Side-chain replacements in a minibinder directed at UreE

The binder covered a surface of urease accessory protein UreE, from a Poribacteria bacterium, made up of a helix face, a neighbouring strand and a histidine-rich loop near the end of the chain. All structures and binding effects described here were predicted by computation, and none was measured in an experiment.

Target sequence, possibly one domain of the protein: MIVVEKIITTPRDLFSSERDSLPLDWEARQKCRQRLKTVAGREVGLALPTGTVLSPGDVLYRDEEVEIVIEGVDEKVIVMHPQTRKEFGLACHQIGNLHRPIGFDGDAILIPYEPVLEKQFERFGFKYTLERRIFTHASRQTLPHSHVR

Starting binder sequence: GYEDLTEEEQIEAFLEAAEEFLEDPEEVTFPFDEGSSEALFAILQYLMPGVSLTLTYDEETDTFTVTKDEDYNQ

The predicted pose of the binder on its target:
Amino acid sequence: MIVVEKIITTPRDLFSSERDSLPLDWEARQKCRQRLKTVAGREVGLALPTGTVLSPGDVLYRDEEVEIVIEGVDEKVIVMHPQTRKEFGLACHQIGNLHRPIGFDGDAILIPYEPVLEKQFERFGFKYTLERRIFTHASRQTLPHSHVR
Amino acid sequence: GYEDLTEEEQIEAFLEAAEEFLEDPEEVTFPFDEGSSEALFAILQYLMPGVSLTLTYDEETDTFTVTKDEDYNQ
């Protein structure tokens, strides 16, 4: 079993014979401690620092034989198009109040599907669509524990 | 305080905090609730790619602070 304690951030200094992947949805990418099986059937144990959020494209392991990369999966998302600065602020404020992760694509706000948010967006008359997309967190961390006490 | 503001005033304070940090990114403390603070933090991370930011909570003041991390090893 390959044990992963950190994301590889150094530039590639060798080529791997194989590229393997871990396809994970938005929720699984927040689980810093879990046991997974790659597409090629390799067992991987994540032991990442608490609060780590994985993004599509993150490299978990690299040697001359294999590179293991996080992949996103298509999942149901709300894509909201704010028409004004105030719509943007209201939408983000409401998403935060529901503790949903938030993502961005250009001027659009992306949220993993939540029926309560959809109803709120309809009630406010916000322009949105329901799409199947790879969701990427805007924040690489969930709210950290306080260190000032 | 913030909770005494109307929803419209709260949204304006939220947007002003984001704009203040973008103009002079060092440290901003705000009395927003946890969810609003997480949303603001996500916005700032999106608008400032390549900048390391930290969100902290102070129980004594019931406030959240966004800080630009110093780059010691980059």
């Amino acid at each position: 079993m390959i044990v992963v304690e950190k994301i590889i951030t150094t530039p590639r200094d060798l080529f791997s014979s194989e590229r393997d992947s871990l396809p994970l949805d938005w929720e699984a990418r927040q689980k810093c401690r879990q046991r997974l099986k790659t597409v090629a059937g390799r067992e991987v144990g994540l032991a990442l620092p608490t609060g780590t959020v994985l993004s599509p494209g993150d490299v978990l392991y690299r040697d001359e034989e294999v590179e293991i990369v996080i992949e996103g999966v298509d999942e149901k998302v709300i894509v909201m198009h704010p028409q004004t600065r105030k719509e943007f602020g209201l939408a983000c404020h409401q998403i935060g109040n529901l503790h949903r992760p938030i993502g961005f694509d250009g001027d659009a706000i992306l949220i993993p599907y939540e029926p309560v948010l959809e109803k709120q967006f309809e009630r406010f008359g916000f322009k949105y669509t329901l799409e199947r997309r790879i969701f990427t967190h805007a924040s690489r961390q969930t709210l950290p524990h306080s260190h000032v006490r | 305080g913030y909770e005494d503001l109307t929803e419209e005033e709260q949204i304006e304070a939220f947007l002003e905090a984001a704009e203040e940090f973008l103009e002079d990114p060092e440290e901003v403390t705000f009395p927003f609730d946890e969810g609003s603070s997480e949303a603001l933090f996500a916005i700032l991370q999106y608008l400032m790619p390549g900048v390391s930011l930290t969100l902290t909570y102070d129980e004594e003041t019931d406030t959240f602070t966004v800080t630009k991390d110093e780059d010691y090893n980059q």

The binder had 74 residues, and every residue below with a higher number belongs to the target. Its first helix lay along the target helix from R85 to Q94. Its second helix reached F88, C92, F104 and the loop around L143, a residue also met by two binder strands. Each candidate was made from the best design so far, initially the starting design, and compared with it.

Candidate 1 combined E38D, Y57F and E60L. In the second helix, E38 had rested against target L143; strand residue Y57 had grazed S146 and V148, and loop residue E60 had no stable contact. The set was expected to reduce affinity. No reliable binding geometry emerged, although the shorter aspartate may have reached L143 less well.

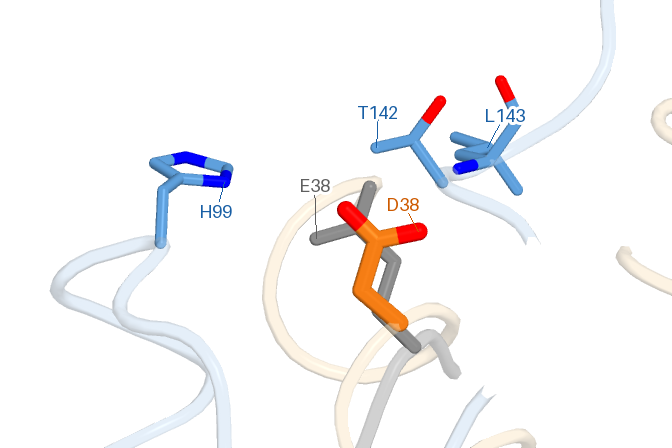
E38D near target H99, T142 and L143, overlaid on the earlier pose, with the old side chain gray, the new one orange and target residues blue. Each close-up shows one of several predicted models, with close polar atoms joined by dashes; some don't hold up in repeat predictions, and the text doesn't count them.

Candidate 2 carried D33S, G35K and L55V. Around the start of the second helix, D33 had brushed target N97, and G35 had brushed G96, N97 and H99; strand residue L55 had lain against L143. These replacements were expected to hurt binding. The binder could not be placed with confidence, perhaps because lysine needed more room than glycine had left.

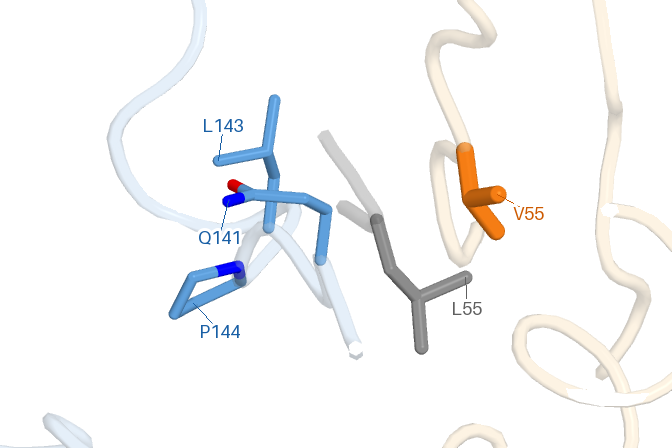
L55V beside target Q141, L143 and P144.

Candidate 3 altered the second helix with F41Y, I43V and Y46F. F41 had skimmed target S139 and Q141, I43 had contacted F88 and C92, and Y46 had met F104 while hydrogen bonding to the G106 backbone. Affinity was expected to stay about the same. V43 and F46 kept the nonpolar contacts, Y41 had no stable partner, and the bonds to G106 and from binder Q45 to S139 disappeared. The ring at 46 probably mattered more than its hydroxyl.

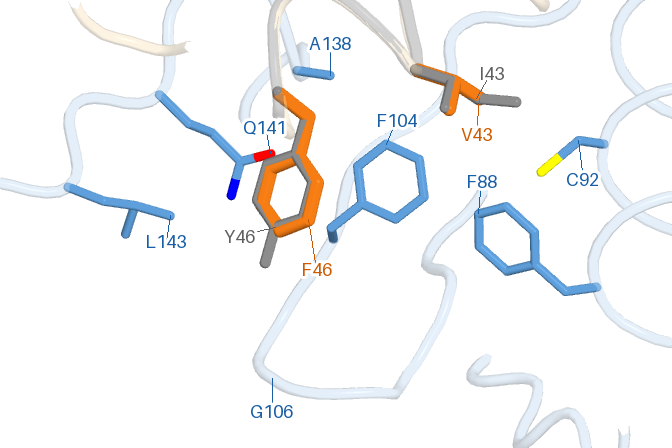
I43V and Y46F with target F88, C92, F104 and G106, the old binder overlaid on the new pose.

Candidate 4 introduced E16T, Q45F and Y57S. Q45, in the second helix, had packed against and hydrogen bonded to target S139, whereas E16 had only grazed R85, and Y57 had grazed S146 and V148. The combination was expected to reduce affinity. Phenylalanine cannot form the glutamine's hydrogen bond, but without a dependable model the cause remained open.

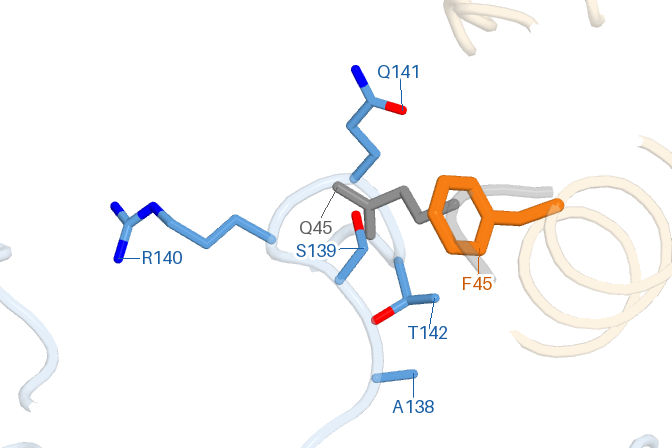
Q45F beside the target loop from A138 to T142.

In candidate 5, the replacements were I11Y, E38R and F64L. I11, in the first helix, had sat against target G89 and L90, while E38 and strand residue F64 had touched L143. Together they were expected to hurt binding. The arrangement of the complex was uncertain; tyrosine may have been too large where the helices approached at G89.

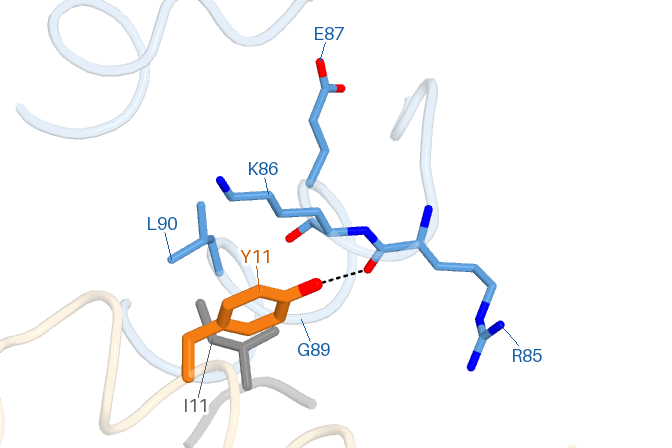
I11Y near target R85, K86, G89 and L90.

Candidate 6 contained F14N, E34L and Y46V. F14, in the first helix, had covered target C92 and H93; in the second, E34 had touched L143 and Y46 had engaged F104 and G106. A reduction in affinity was expected. No clear placement was found, plausibly because two aromatic contact surfaces were removed at once.

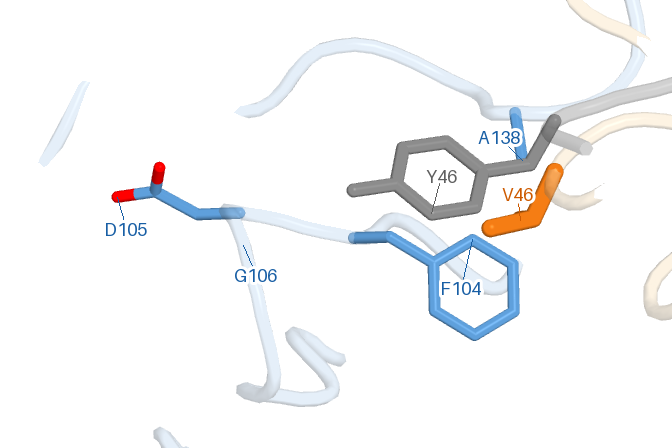
Y46V overlaid on the earlier pose, near target F104, D105 and G106.

Candidate 7 brought together F14L, A42T and Y46H. F14 and Y46 had the contacts just described, and A42, in the second helix, had lightly touched target F104, A138 and S139. Little change in affinity was expected. In a shifted pose, L14 retained only H93, T42 met I102 and F104, and H46 preserved both tyrosine interactions. Binder Q10 replaced Y2 in bonding to H93, and Q45 left S139, so gains and losses may have balanced.

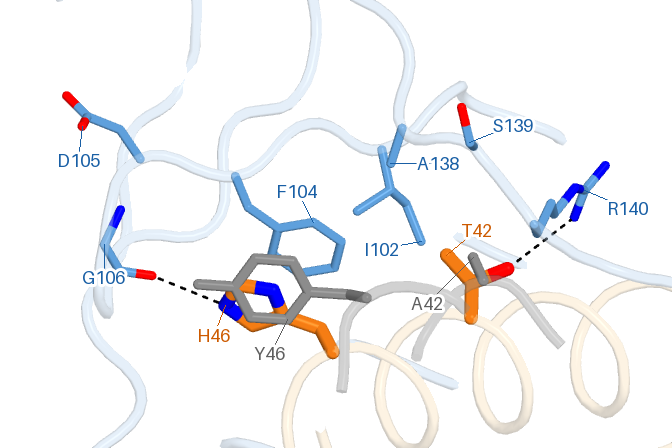
Y46H and A42T among target I102, F104, G106, A138 and S139.

Candidate 8 shortened three side chains through E12D, I43V and L55V. E12, in the first helix, had formed a salt bridge with target R85; I43 had touched F88 and C92, and L55 had touched L143. The set was expected to leave affinity essentially unchanged. D12 paired with K86 instead, V43 kept F88 alone, and V55 kept L143. New contacts from binder F14 to G89 and D33 to H93 may have offset small losses.

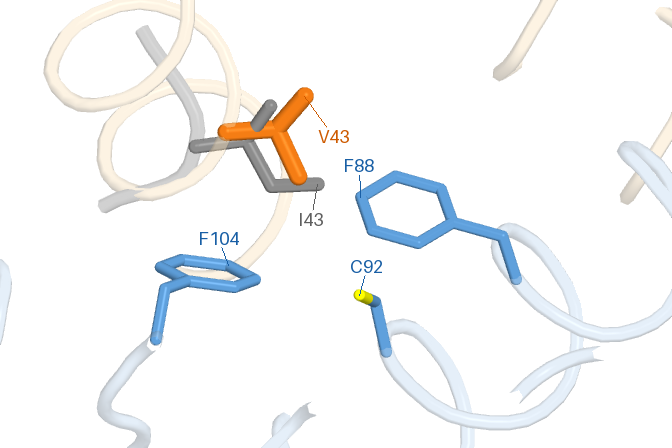
I43V beside target F88, C92 and F104.

Candidate 9 carried I11V, E34Q and L55I. I11 had contacted target G89 and L90, and both E34 and L55 had contacted L143. These replacements were expected to enhance affinity greatly, and all three were carried forward. V11 added H93 to its partners. Q34 lay against L143, S146 and H147 and hydrogen bonded to the backbone of P144 and H147, while I55 kept L143 and made a backbone hydrogen bond to Q141. Binder E7, E8 and Q10 gained packing along the target helix, although Q45 lost its bond to S139. Unlike glutamate, glutamine can donate hydrogen bonds to backbone carbonyls, which may have secured the loop, but its contribution was not isolated.

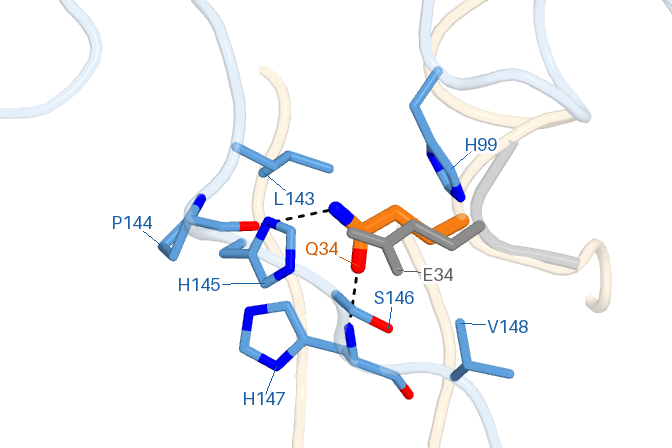
E34Q with target H99 and the loop from L143 to V148.

Candidate 10 added V11Y, A39V and Y57F to that design. V11 had contacted target G89, L90 and H93, A39 in the second helix had grazed C92, G96 and I102, and Y57 had come to rest on H147. The changes were expected to hurt binding severely. No trustworthy pose resulted, as with the earlier tyrosine at 11, suggesting crowding there or at 39.

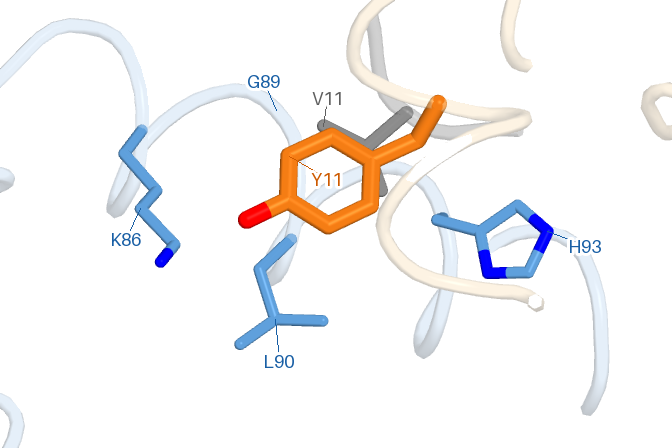
V11Y near target K86, G89, L90 and H93.

Candidate 11 combined E7A, Q10N and E38Y. In the first helix, E7 had touched target L90 and hydrogen bonded to Q94, and Q10 had leaned on H93; E38 had met L143. The set was expected to reduce affinity sharply. The new contacts could not be assigned, but lost reach in the first helix and added bulk at 38 were both possible causes.

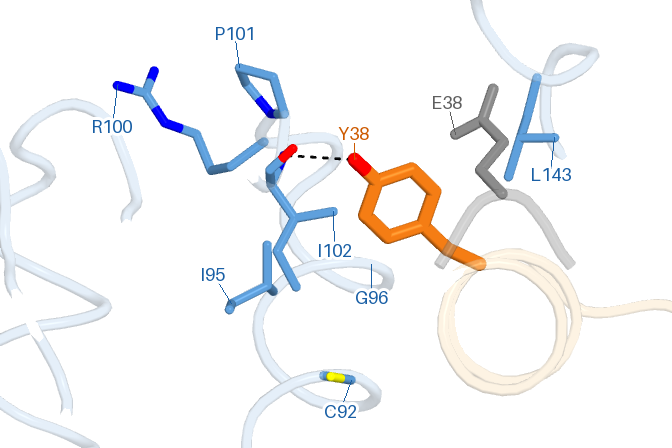
E38Y among target C92, G96, I102 and L143.

Candidate 12 introduced A13L, E38Q and I43V. A13, in the first helix, had no stable target contact, E38 had touched L143, and I43 had touched F88 and C92. The combination was expected to help binding and became the best design so far. Q38 kept L143 and hydrogen bonded to S139 and the backbone of Q141 and L143. V43 retained both partners, L13 found none, and binder E8 lost its packing against K86. Because I43V had appeared in two neutral candidates, the new amide was the likeliest contributor, though it was never tested alone.

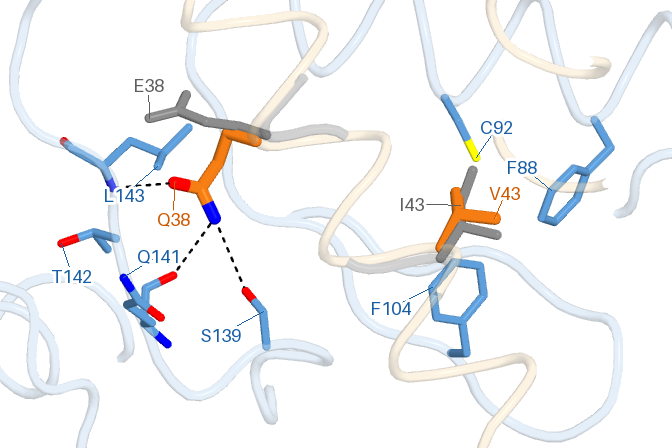
E38Q and I43V with target F88, C92, S139, Q141 and L143.

Candidate 13 applied Q34Y, S37G and I55V to this design. Here Q34 had bonded to the target L143 backbone and touched L143 and H145, S37 had grazed L143, and I55 had engaged Q141 and L143. A large reduction in affinity was expected. Y34 touched H99 and L143, V55 touched Q141 and L143, and G37 remained marginal. Both hydrogen bonds were gone, as was binder F64's contact with L143, which suggested a looser hold on the loop. Glycine may also have destabilized the second helix.

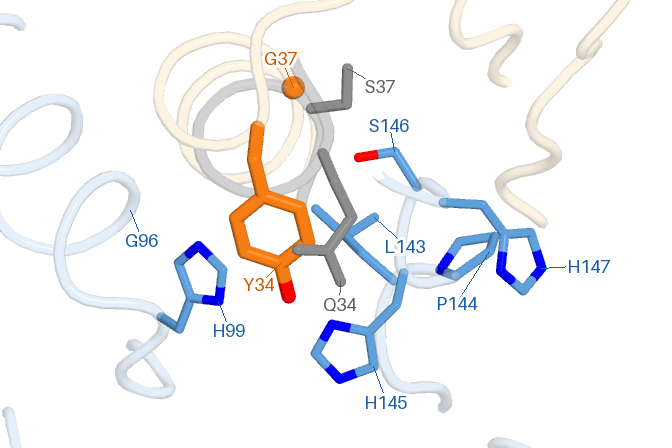
Q34Y and S37G near target H99, L143 and H145.

Candidate 14 contained V11S, F41S and D62H. V11 had met target G89, L90 and H93, F41 had lain against S139 and Q141, and strand residue D62 had no stable partner. The replacements were expected to hurt binding substantially. The binder shifted, S11 kept only L90, and neither S41 nor H62 held a contact. New polar links from binder E7 to R123 and S36 to N97 apparently could not compensate for lost packing and fewer loop contacts by Q34 and Q38.

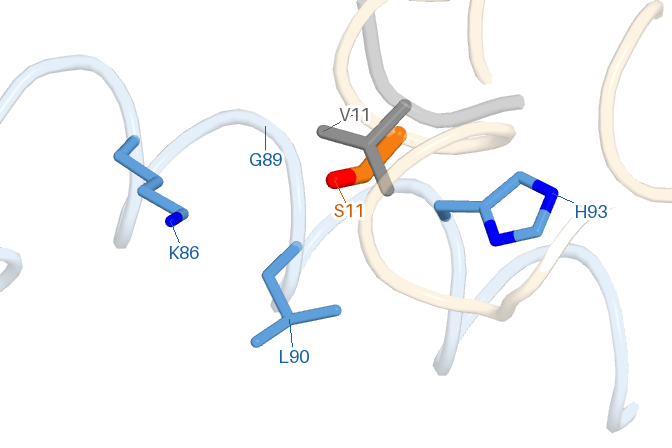
V11S beside target K86, G89, L90 and H93.

In candidate 15, the replacements were L15W, Q38K and V43W. L15, in the first helix, had contacted target R85 and G89, Q38 had bonded to the loop, and V43 had met F88 and C92. They were expected to reduce affinity greatly. Both tryptophans reached F88, with W15 also engaging R85 and W43 touching F104. However, the pose moved, K38 lost the loop, and the salt bridges of binder E8 and E12 broke. The large rings may have displaced the binder.

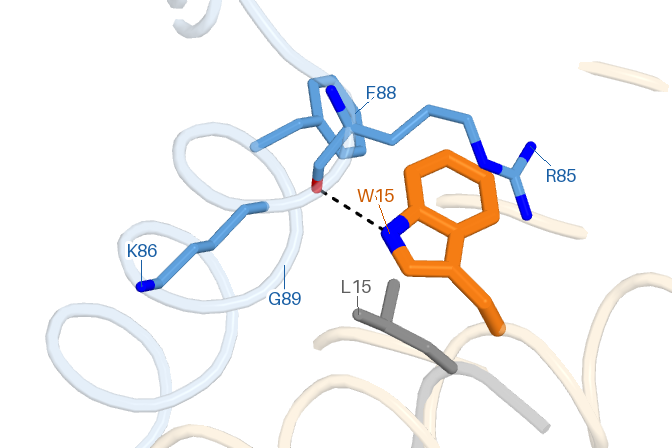
L15W near target R85, K86, F88 and G89.

Candidate 16 carried F14L, Q34E and I55E. F14 had covered target C92 and H93, while Q34 and I55 had held the loop around L143. The set was expected to hurt binding badly. In an altered pose, E34 touched H99, L14 and E55 made only glancing contacts, and binder Y2, Q10 and S36 lost H93. Since F14L had been tolerated in candidate 7, placing two negative charges near a leucine and backbone carbonyls was the more probable cause.

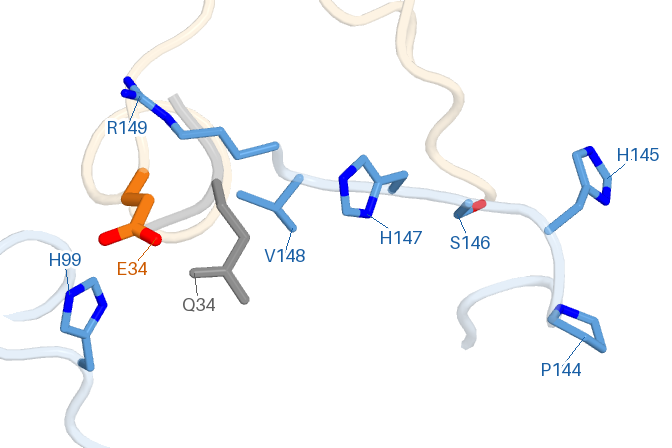
Q34E with target H99 and residues P144 to R149.

Candidate 17 combined V11W, Q34N and F64T. V11 had fitted against target G89, L90 and H93, Q34 had engaged L143 and H145, and F64 had touched L143. These changes were expected to reduce affinity steeply. No credible complex was obtained; tryptophan may have crowded the target helix while the shorter residues fell short of the loop.

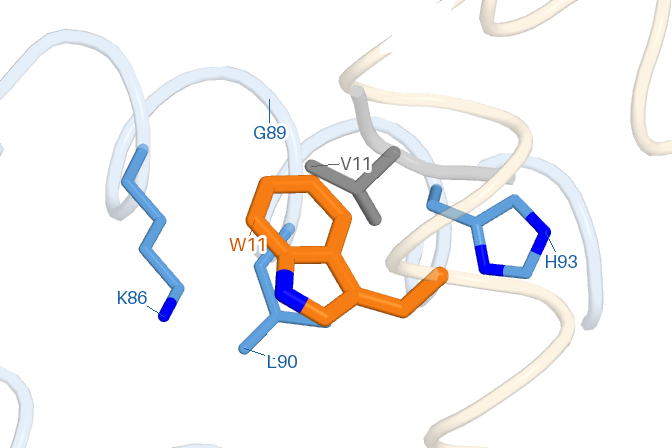
V11W beside target K86, G89, L90 and H93.

Candidate 18 introduced Q10M, E16R and A42G. Q10 had contacted target H93, E16 had brushed R85, and A42 had rested on I102. The combination was expected to hurt binding considerably. Its geometry was unresolved, although arginine could have repelled R85, and glycine could have weakened both the helix and the I102 contact.

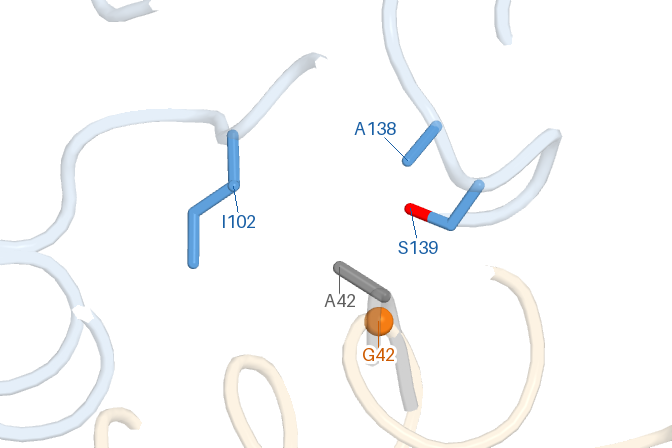
A42G overlaid on the earlier pose, near target I102, A138 and S139.

The best design overall was candidate 12, carrying I11V, A13L, E34Q, E38Q, I43V and L55I. Its interface was modelled with confidence, and its replacements were together expected to enhance affinity greatly over the start.

Final binder sequence: GYEDLTEEEQVELFLEAAEEFLEDPEEVTFPFDQGSSQALFAVLQYLMPGVSLTITYDEETDTFTVTKDEDYNQ

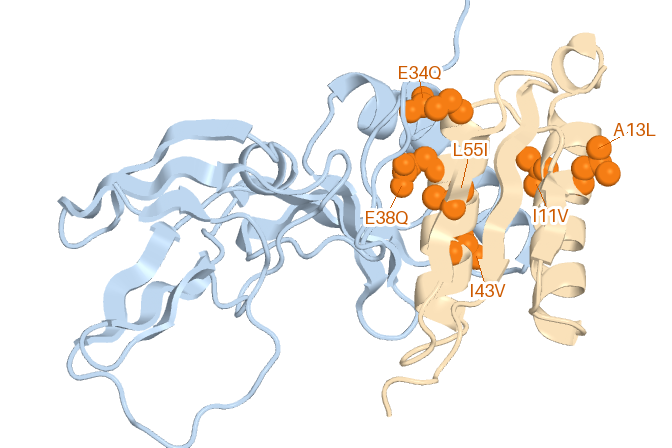
The final complex, with the target pale blue, the binder pale orange and side chains that differ from the start as orange spheres.

Along the target helix, the predictions favored a compact nonpolar residue at binder position 11, hydrophobic packing from 14, 15 and 43, and acidic residues at 8, 12 and 19 facing R85 and K86. Binder Y2, E7, Q10 and S36 supplied polar partners for H93 and Q94. Near target I102 and F104, alanine or threonine at 42 and an aromatic ring at 46 were accommodated. At the target loop, the predictions favored glutamines at 34 and 38 for backbone hydrogen bonding, with F41 against S139 and Q141 and nonpolar residues at 55 and 64 around L143. They disfavored large rings or serine at 11, tryptophans at 15 and 43, charges at 34, 38 and 55, and new glycines in the second helix, although each preference was inferred from replacements made in groups.